Client: The target is the DNA polymerase III chi subunit from Aquisalimonas: MVQVDFHILDSDDARARLVYACRLTDKARERGHRVFLRVDDDGTAQTLDELLWTFRDRSFIPHAIDGPGAPDEPVLIGTGDAPSHGTGDLLVNLAGKPVAEPKAFQRIVEIGDNDPDVRRSARQRFRWYRDQGIEPEHRKVGQT

The starting minibinder is: MKVWIQNNVSEEERKEVKKIVKEKSKKLPKVVEEALVKVKGDKLRIQLKTSDGERAQAEFELNGKSLVEALRNVSLLNFPFQ

Backbone model:
């Protein structure tokens, strides 16, 4: 059974959502989990690619942008519904659309914040999962 | 020891980078389990992770050298582990 969690940041800053995704990835990697970071576009993917190196000192998160080179890294960044190769234990969704096949993952973390468009999109994705027979959890995440 | 190289490099260059990183890491007083290597602009970025979970990073300038040439000239002995 896939676990879907909505994490709603007390912020309207898009960069804060990206930093939070990096922190989630860091914790997942400490536990040996493979991560797929899902984004809407290549620009955001490039921002995350750099941010995983710089969001904290000595982050050490081997990662790659998903693509035809069949990357073996434990963290993949992409725009698709799933990584092109390999498997992911955790999907962190920074994109506007829900995960089409949620059961392919052990856990999905959906990230939202106080920006009106982001909040509306997150509510739409929450309803979409419920319509699929999944009961997502919801939590507010403090800023720091 | 696993060495991750985040740039597109030739098969020959990939093998040489891995060899250099492994040889230099063996000189450290800690057992390095993994290394991460990336070139961005004129910067060579290296991160190391030890078997006991410590991490270190450093950044070097390429100064027009190739990745392999730059790696041959760096020292890992003063990497600040944490």
């Amino acid at each position: 059974m896939v676990q879907v969690d909505f994490h709603i940041l007390d912020s309207d800053d898009a960069r804060a959502r990206l930093v939070y995704a990096c922190r989630l990835t860091d914790k997942a990697r400490e536990r040996g989990h493979r991560v797929f970071l899902r984004v809407d576009d290549d620009g955001t993917a490039q921002t995350l690619d750099e941010l995983l190196w710089t969001f904290r000192d000595r982050s050490f998160i081997p990662h790659a942008i998903d693509g035809p080179g069949a990357p073996d890294e434990p963290v993949l960044i992409g725009t698709g519904d799933a990584p092109s190769h390999g498997t992911g234990d955790l999907l962190v969704n920074l994109a506007g659309k829900p995960v089409a096949e949620p059961k392919a993952f052990q856990r999905i973390v959906e990230i939202g914040d106080n920006d009106p468009d982001v909040r509306r999109s997150a509510r739409q994705r929450f309803r979409w999962y419920r319509d699929q027979g999944i009961e997502p959890e919801h939590r507010k995440v403090g800023q720091t | 020891m696993k060495v991750w190289i985040q740039n597109n490099v030739s098969e020959e260059e990939r093998k040489e980078v891995k060899k250099i990183v492994k040889e230099k890491s063996k000189k450290l007083p800690k057992v390095v389990e993994e290394a991460l290597v990336k070139v961005k602009g004129d910067k060579l970025r290296i991160q190391l992770k030890t078997s006991d979970g410590e991490r270190a990073q450093a950044e070097f300038e390429l100064n027009g050298k190739s990745l392999v040439e730059a790696l041959r000239n760096v020292s890992l002995l003063n990497f600040p582990f944490q």

Consultant: All structures and outcomes here are computed rather than measured, with effects on binding inferred from predicted complexes and their interface scores.

Client: What does the binder edit N8R do?

Consultant: It scores far below the starting design, which stays the parent sequence. Loop residue N8 has no steady contact, whereas arginine hydrogen-bonds to the backbone of target I65 and P68. Binder W4 loses target D72, but the contacts hardly explain such a drop.

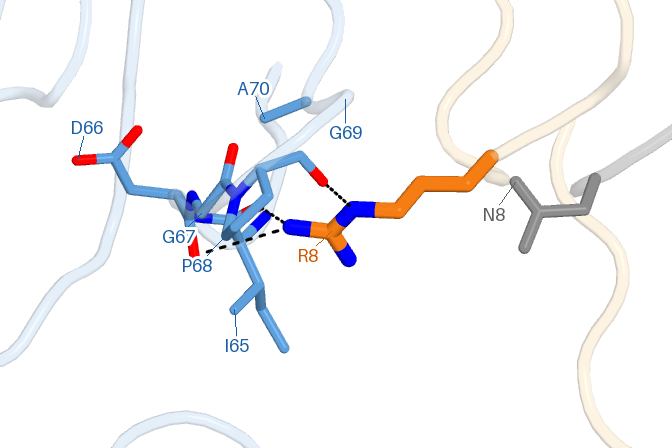
N8R beside target I65 to A70, with old side chains gray, new ones orange and target residues blue. Each close-up shows one of several predicted models, with close polar atoms joined by dashes; the text counts only contacts that most of the models share.

Client: And L36F, R45V and R55Y together?

Consultant: This step falls far below the parent sequence, with no reliable placement on the target. The original strand residues cover target W53 and F60 and form salt bridges to its E50 and D26. Losing those charge pairs may matter, but no edit is isolated.

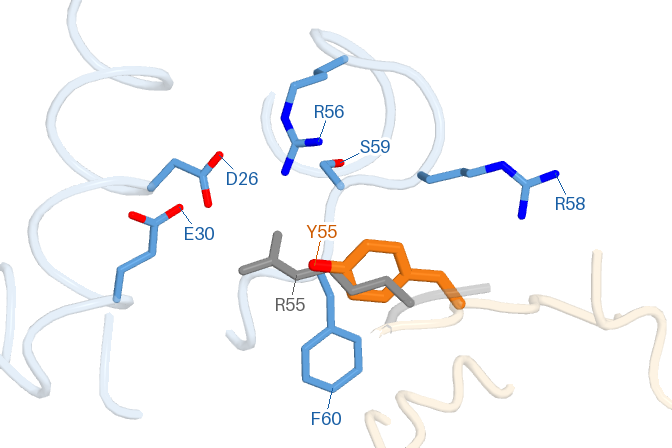
R55Y with target D26, R58, S59 and F60.

Client: What about W4Y?

Consultant: It scores far below the parent sequence. On the first strand, tyrosine keeps tryptophan's packing against target P62, E73 and P74 but misses D72. Binder Q47 and Q57 also lose hydrogen bonds to the target backbone, suggesting a disturbance beyond the edited site.

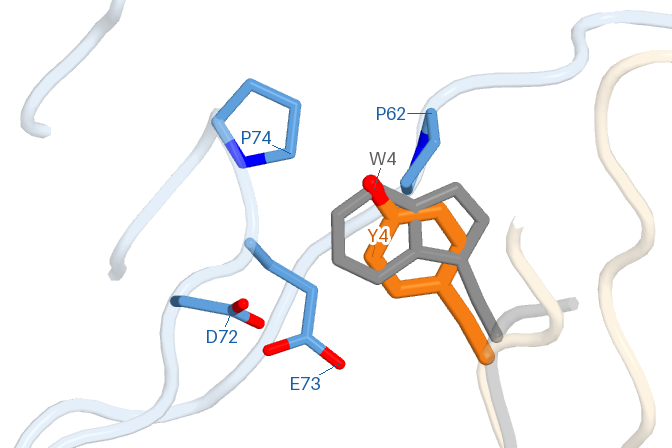
W4Y with target P62, D72, E73 and P74.

Client: How do A35L, K40Y and R55A fare?

Consultant: Far below the parent sequence. Binder position 35 only grazes the target either way, Y40 gives up the salt bridge to target E50, and A55 loses all of arginine's steady contacts. The binder shifts, perhaps for want of those anchors.

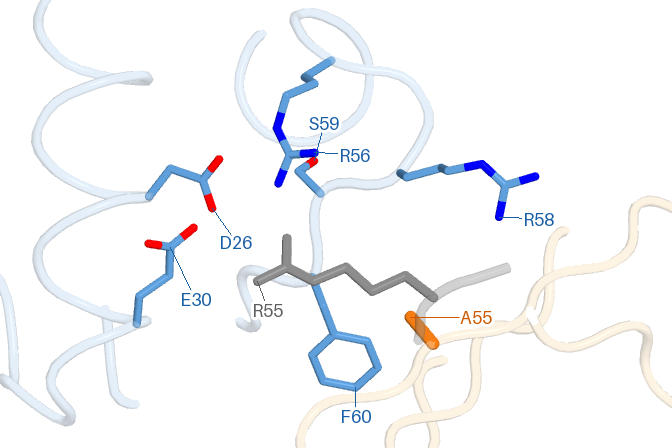
R55A with target D26, R58, S59 and F60.

Client: Next, R45K, Q47N and L48Y?

Consultant: The score is far below the parent sequence's, and the binding position is uncertain. All three lie on the third strand, where R45 and Q47 rest against target W53. Shorter replacements might reach it less well, though L48Y could also contribute.

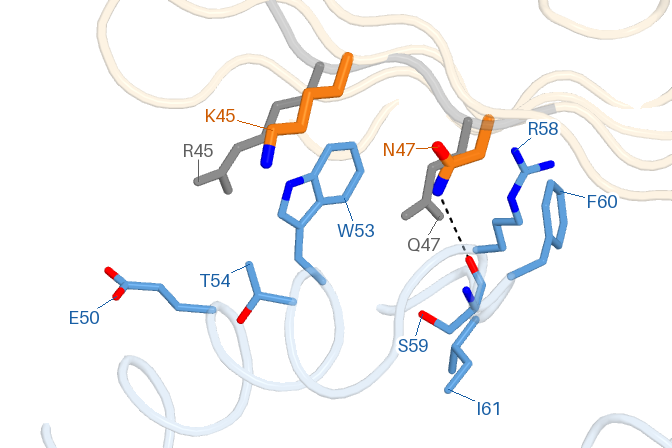
Q47N and R45K with target E50, W53 and F60.

Client: And K49R alone?

Consultant: It scores below the parent sequence. Both side chains lie against target F60 from the third strand, so the contacts leave the decline unexplained.

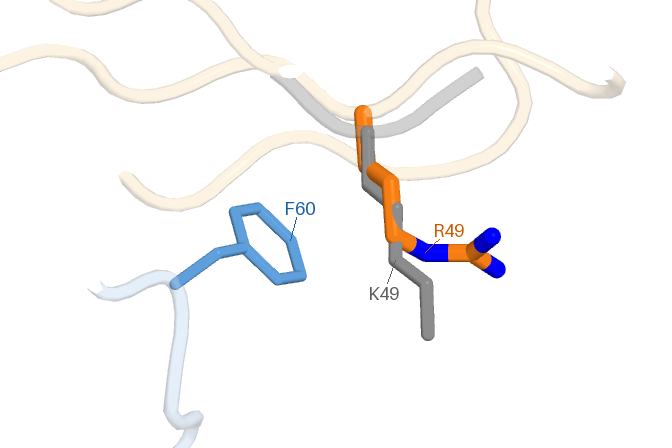
K49R with target F60.

Client: What about W4N, Q6T, Q47L and R55D?

Consultant: They land far below the parent sequence, without a dependable complex. The edits remove a large ring from target P62, alter residues that hydrogen-bond to its W53 and F60, and put an acid where arginine pairs with its D26. Any of these could be costly.

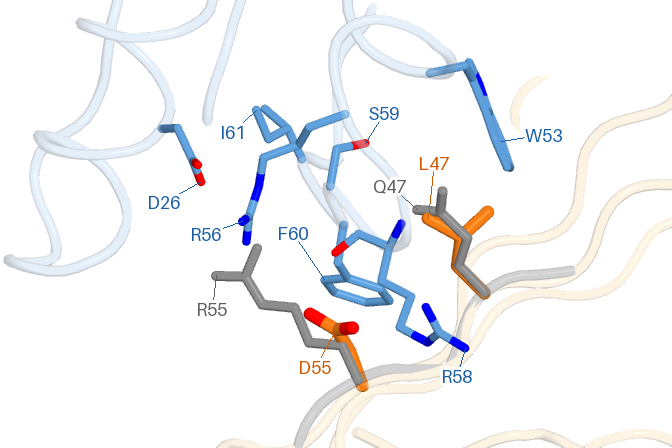
R55D and Q47L, laid onto the earlier design's pose, with target D26, W53 and F60.

Client: Then E34K, L36F and L48M?

Consultant: This step scores far below the parent sequence. K34 retains target F60, and M48 remains peripheral. On the second strand, F36 adds target I61 and H63 to leucine's contacts, but binder Q6 lets go of target W53. The larger ring may be displacing its neighbors.

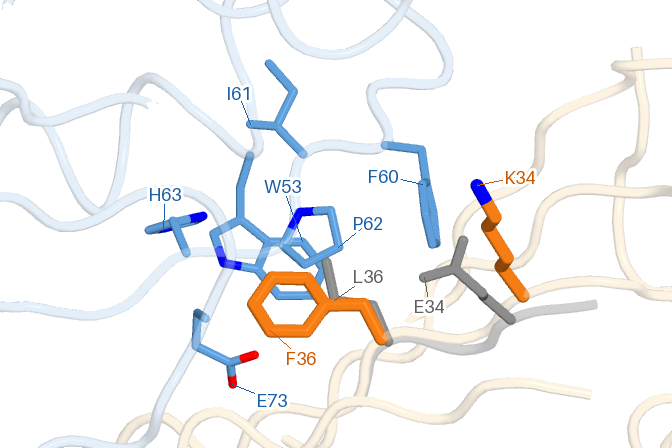
L36F and E34K with target W53, F60, I61, P62 and H63.

Client: How about K2H, L48H, Q57W and F81D?

Consultant: They score far below the parent sequence and yield no trustworthy arrangement. Of the original residues, only Q57 engages the target substantially, hydrogen-bonding to its R58 backbone. Tryptophan may not fit there, or the other edits may unsettle the binder's fold.

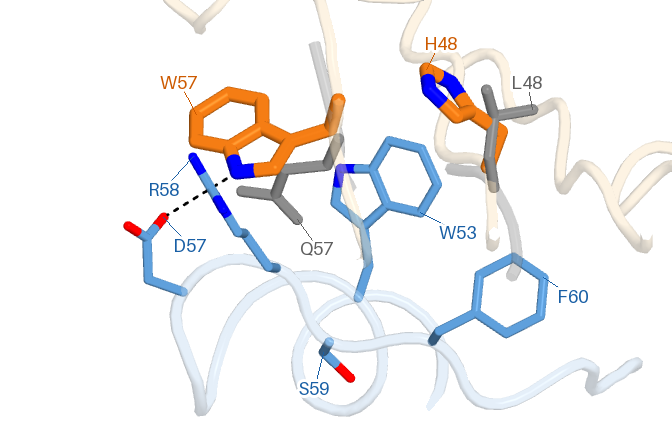
Q57W and L48H with target D57, R58 and F60.

Client: What happens with Q6T, N8R and Q47K?

Consultant: The design scores above the parent sequence and replaces it. T6 leaves target W53 but keeps the hydrogen bond to the H63 backbone, while R8 reaches the target's D66 backbone. K47 still packs against target W53 and F60, now hydrogen-bonding to S59 and the W53 backbone. Lysine suits such a site, offering a greasy stem for rings and an amine for oxygens. Since N8R alone scores far below the start, its companions seem important, though neither is isolated.

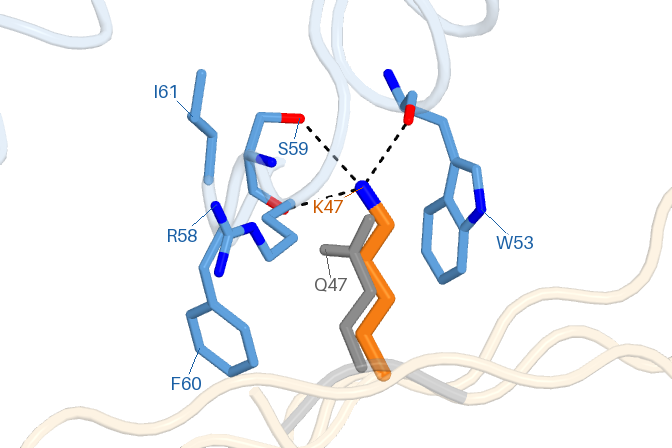
Q47K with target W53, S59 and F60.

Client: From there, R14V, L36N and R55W?

Consultant: The result is far below the new parent sequence. Helix position 14 has no steady contact either way. N36 loses target P62, W55 adds packing on target D57, and binder T6 loses its hydrogen bond. A polar asparagine plausibly suits the greasy patch poorly.

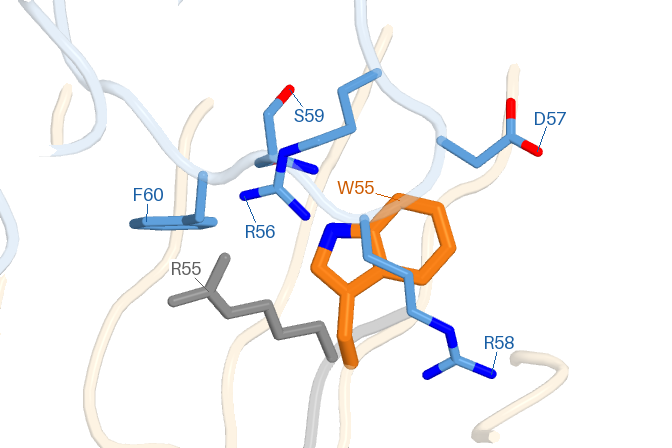
R55W with target D57, R58, S59 and F60.

Client: And W4H?

Consultant: It scores above the parent sequence and is carried forward. Histidine gives up target D72 and P74 but keeps P62 and gains a hydrogen bond to E73. Tyrosine, in the earlier background, makes no such bond, so a compact ring that can donate to this acid may be the advantage. Binder R8 also settles against target G69 and A70.

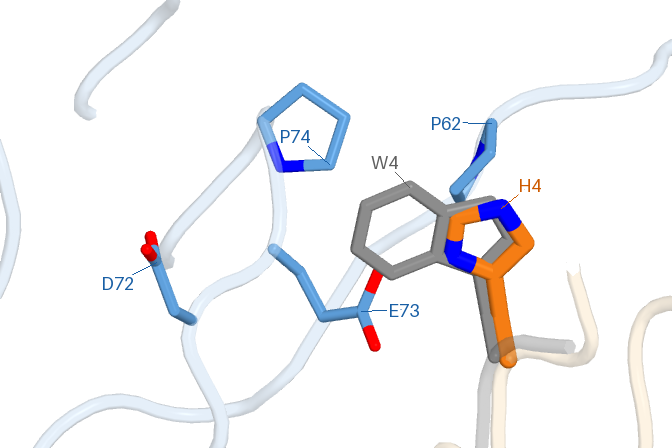
W4H with target P62, D72, E73 and P74.

Client: What of R8M, E34M, K40T and R55W?

Consultant: That combination scores below the parent sequence. M34 keeps target F60, but W55 holds only target R58. Methionine at 8 cannot replace arginine's hydrogen bonds to the target loop, and T40 loses the salt bridge to target E50. The lost polar contacts are a plausible cause.

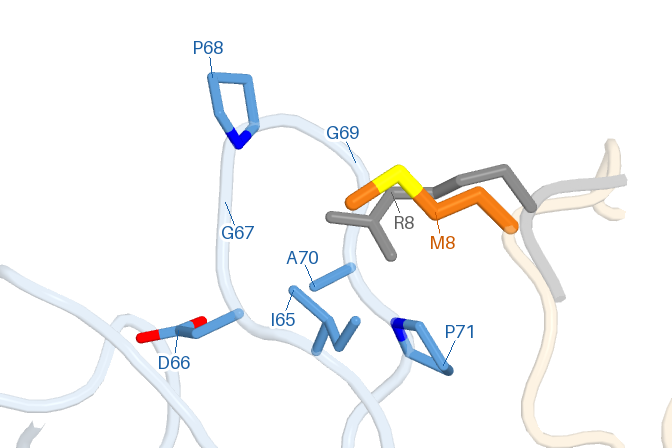
R8M with target I65 to P71.

Client: Next, I5V, R8N, R14L and A35F?

Consultant: These come out far below the parent sequence. N8 still hydrogen-bonds to the target loop, at P68 and G69, but no longer reaches I65 or A70. The other positions scarcely meet the target, so changes within the binder might contribute.

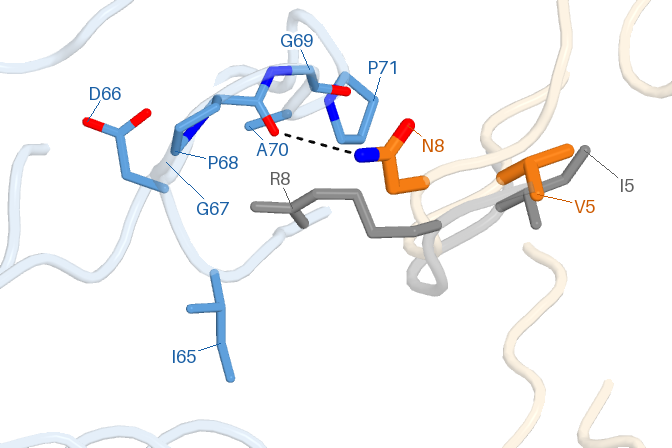
R8N and I5V with target I65 to P71.

Client: And E34K, A35G, R45Q and R55G?

Consultant: The step scores far below the parent sequence. K34 stays on target F60, but Q45 forfeits the salt bridge to target E50, and G55 leaves target R58 and F60. Two new glycines could also loosen the binder's strands.

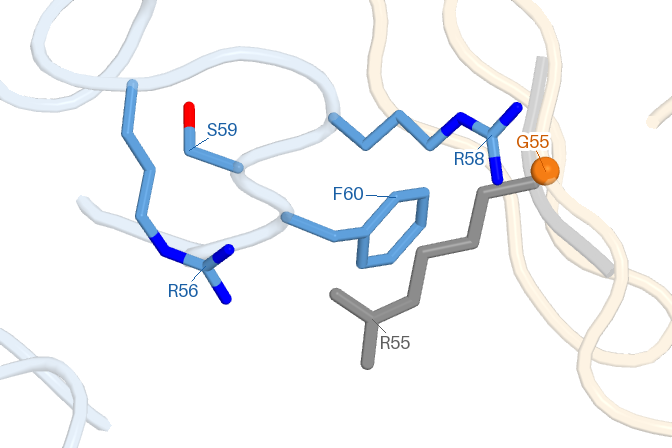
R55G with target R56, R58, S59 and F60.

Client: What do E11K, L36I, R55V and L62A give?

Consultant: A score above the parent sequence, so all four are kept. Binder positions 11 and 62 make no steady contact, and I36 preserves leucine's packing on target W53, F60 and P62. V55 still covers target R58 and F60 without placing a positive charge near target R56, and binder Q57 gains hydrogen bonds to target W53 and D57. Reduced repulsion and strand-friendly branched side chains may help, but the credit cannot be divided.

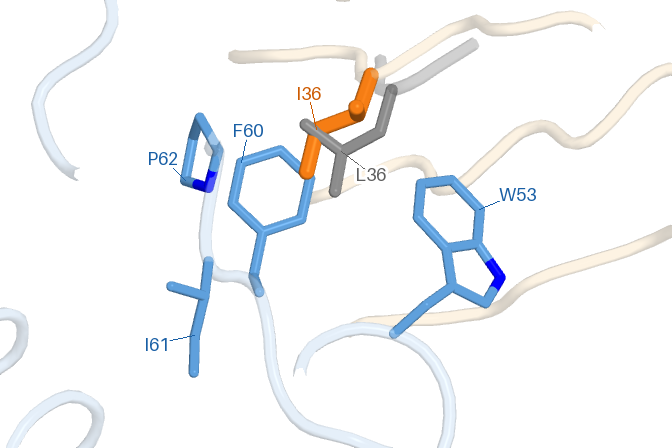
L36I with target W53, F60, I61 and P62.

Client: How about Q82L?

Consultant: It scores about level with the parent sequence, which is retained. Either terminal residue merely brushes target R58, so little appears to be at stake.

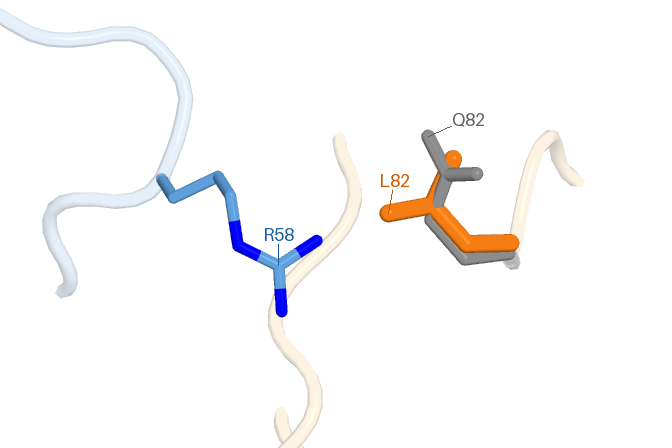
Q82L with target R58.

Client: And E34Y, L48Y and V55Q?

Consultant: They score far below the parent sequence. Y34 keeps target F60, and Y48 hardly reaches it. Q55 trades packing on target R58 for a hydrogen bond to its backbone, while binder Q57 loses both recently gained hydrogen bonds, which may account for some of the fall.

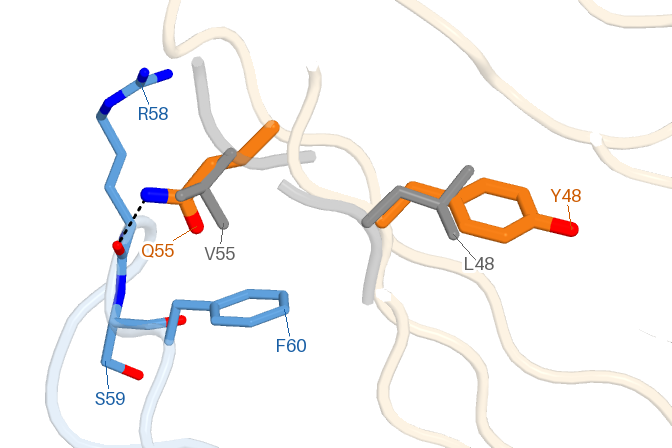
V55Q and L48Y with target R58, S59 and F60.

Client: Which design is best overall?

Consultant: The one carrying W4H, Q6T, N8R, E11K, L36I, Q47K, R55V and L62A. It scores far above the start, with a confidently predicted interface.

Its sequence is: MKVHITNRVSKEERKEVKKIVKEKSKKLPKVVEEAIVKVKGDKLRIKLKTSDGEVAQAEFEANGKSLVEALRNVSLLNFPFQ

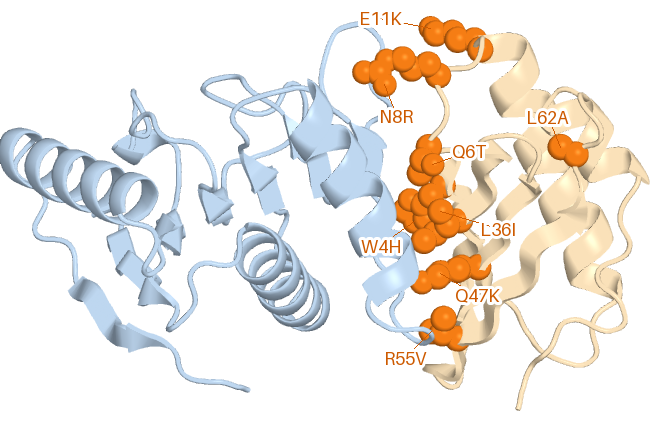
The final complex, with the target pale blue, the binder pale orange and side chains that differ from the start as orange spheres.

Client: What does this target want from a binder?

Consultant: The predictions favor covering target W53, F60 and P62 with aliphatic side chains: binder I36, V55 and the stems of K47 and K49. Around them, binder K38, K40 and R45 supply positive charge for target D49 and E50. Hydrogen-bond donors complete the interface, with binder H4 meeting target E73, K47 meeting S59, Q57 meeting W53 and D57, and R8, accompanied by T6 and K47, meeting the loop backbone.

The single edits argue against tyrosine at binder position 4 and arginine at 49. More tentatively, since they come in groups, avoid removing the charges at 40 and 45, putting phenylalanine or asparagine at 36, or placing an aromatic, alanine or glycine at 55. Extra contacts alone do not ensure stronger predicted binding.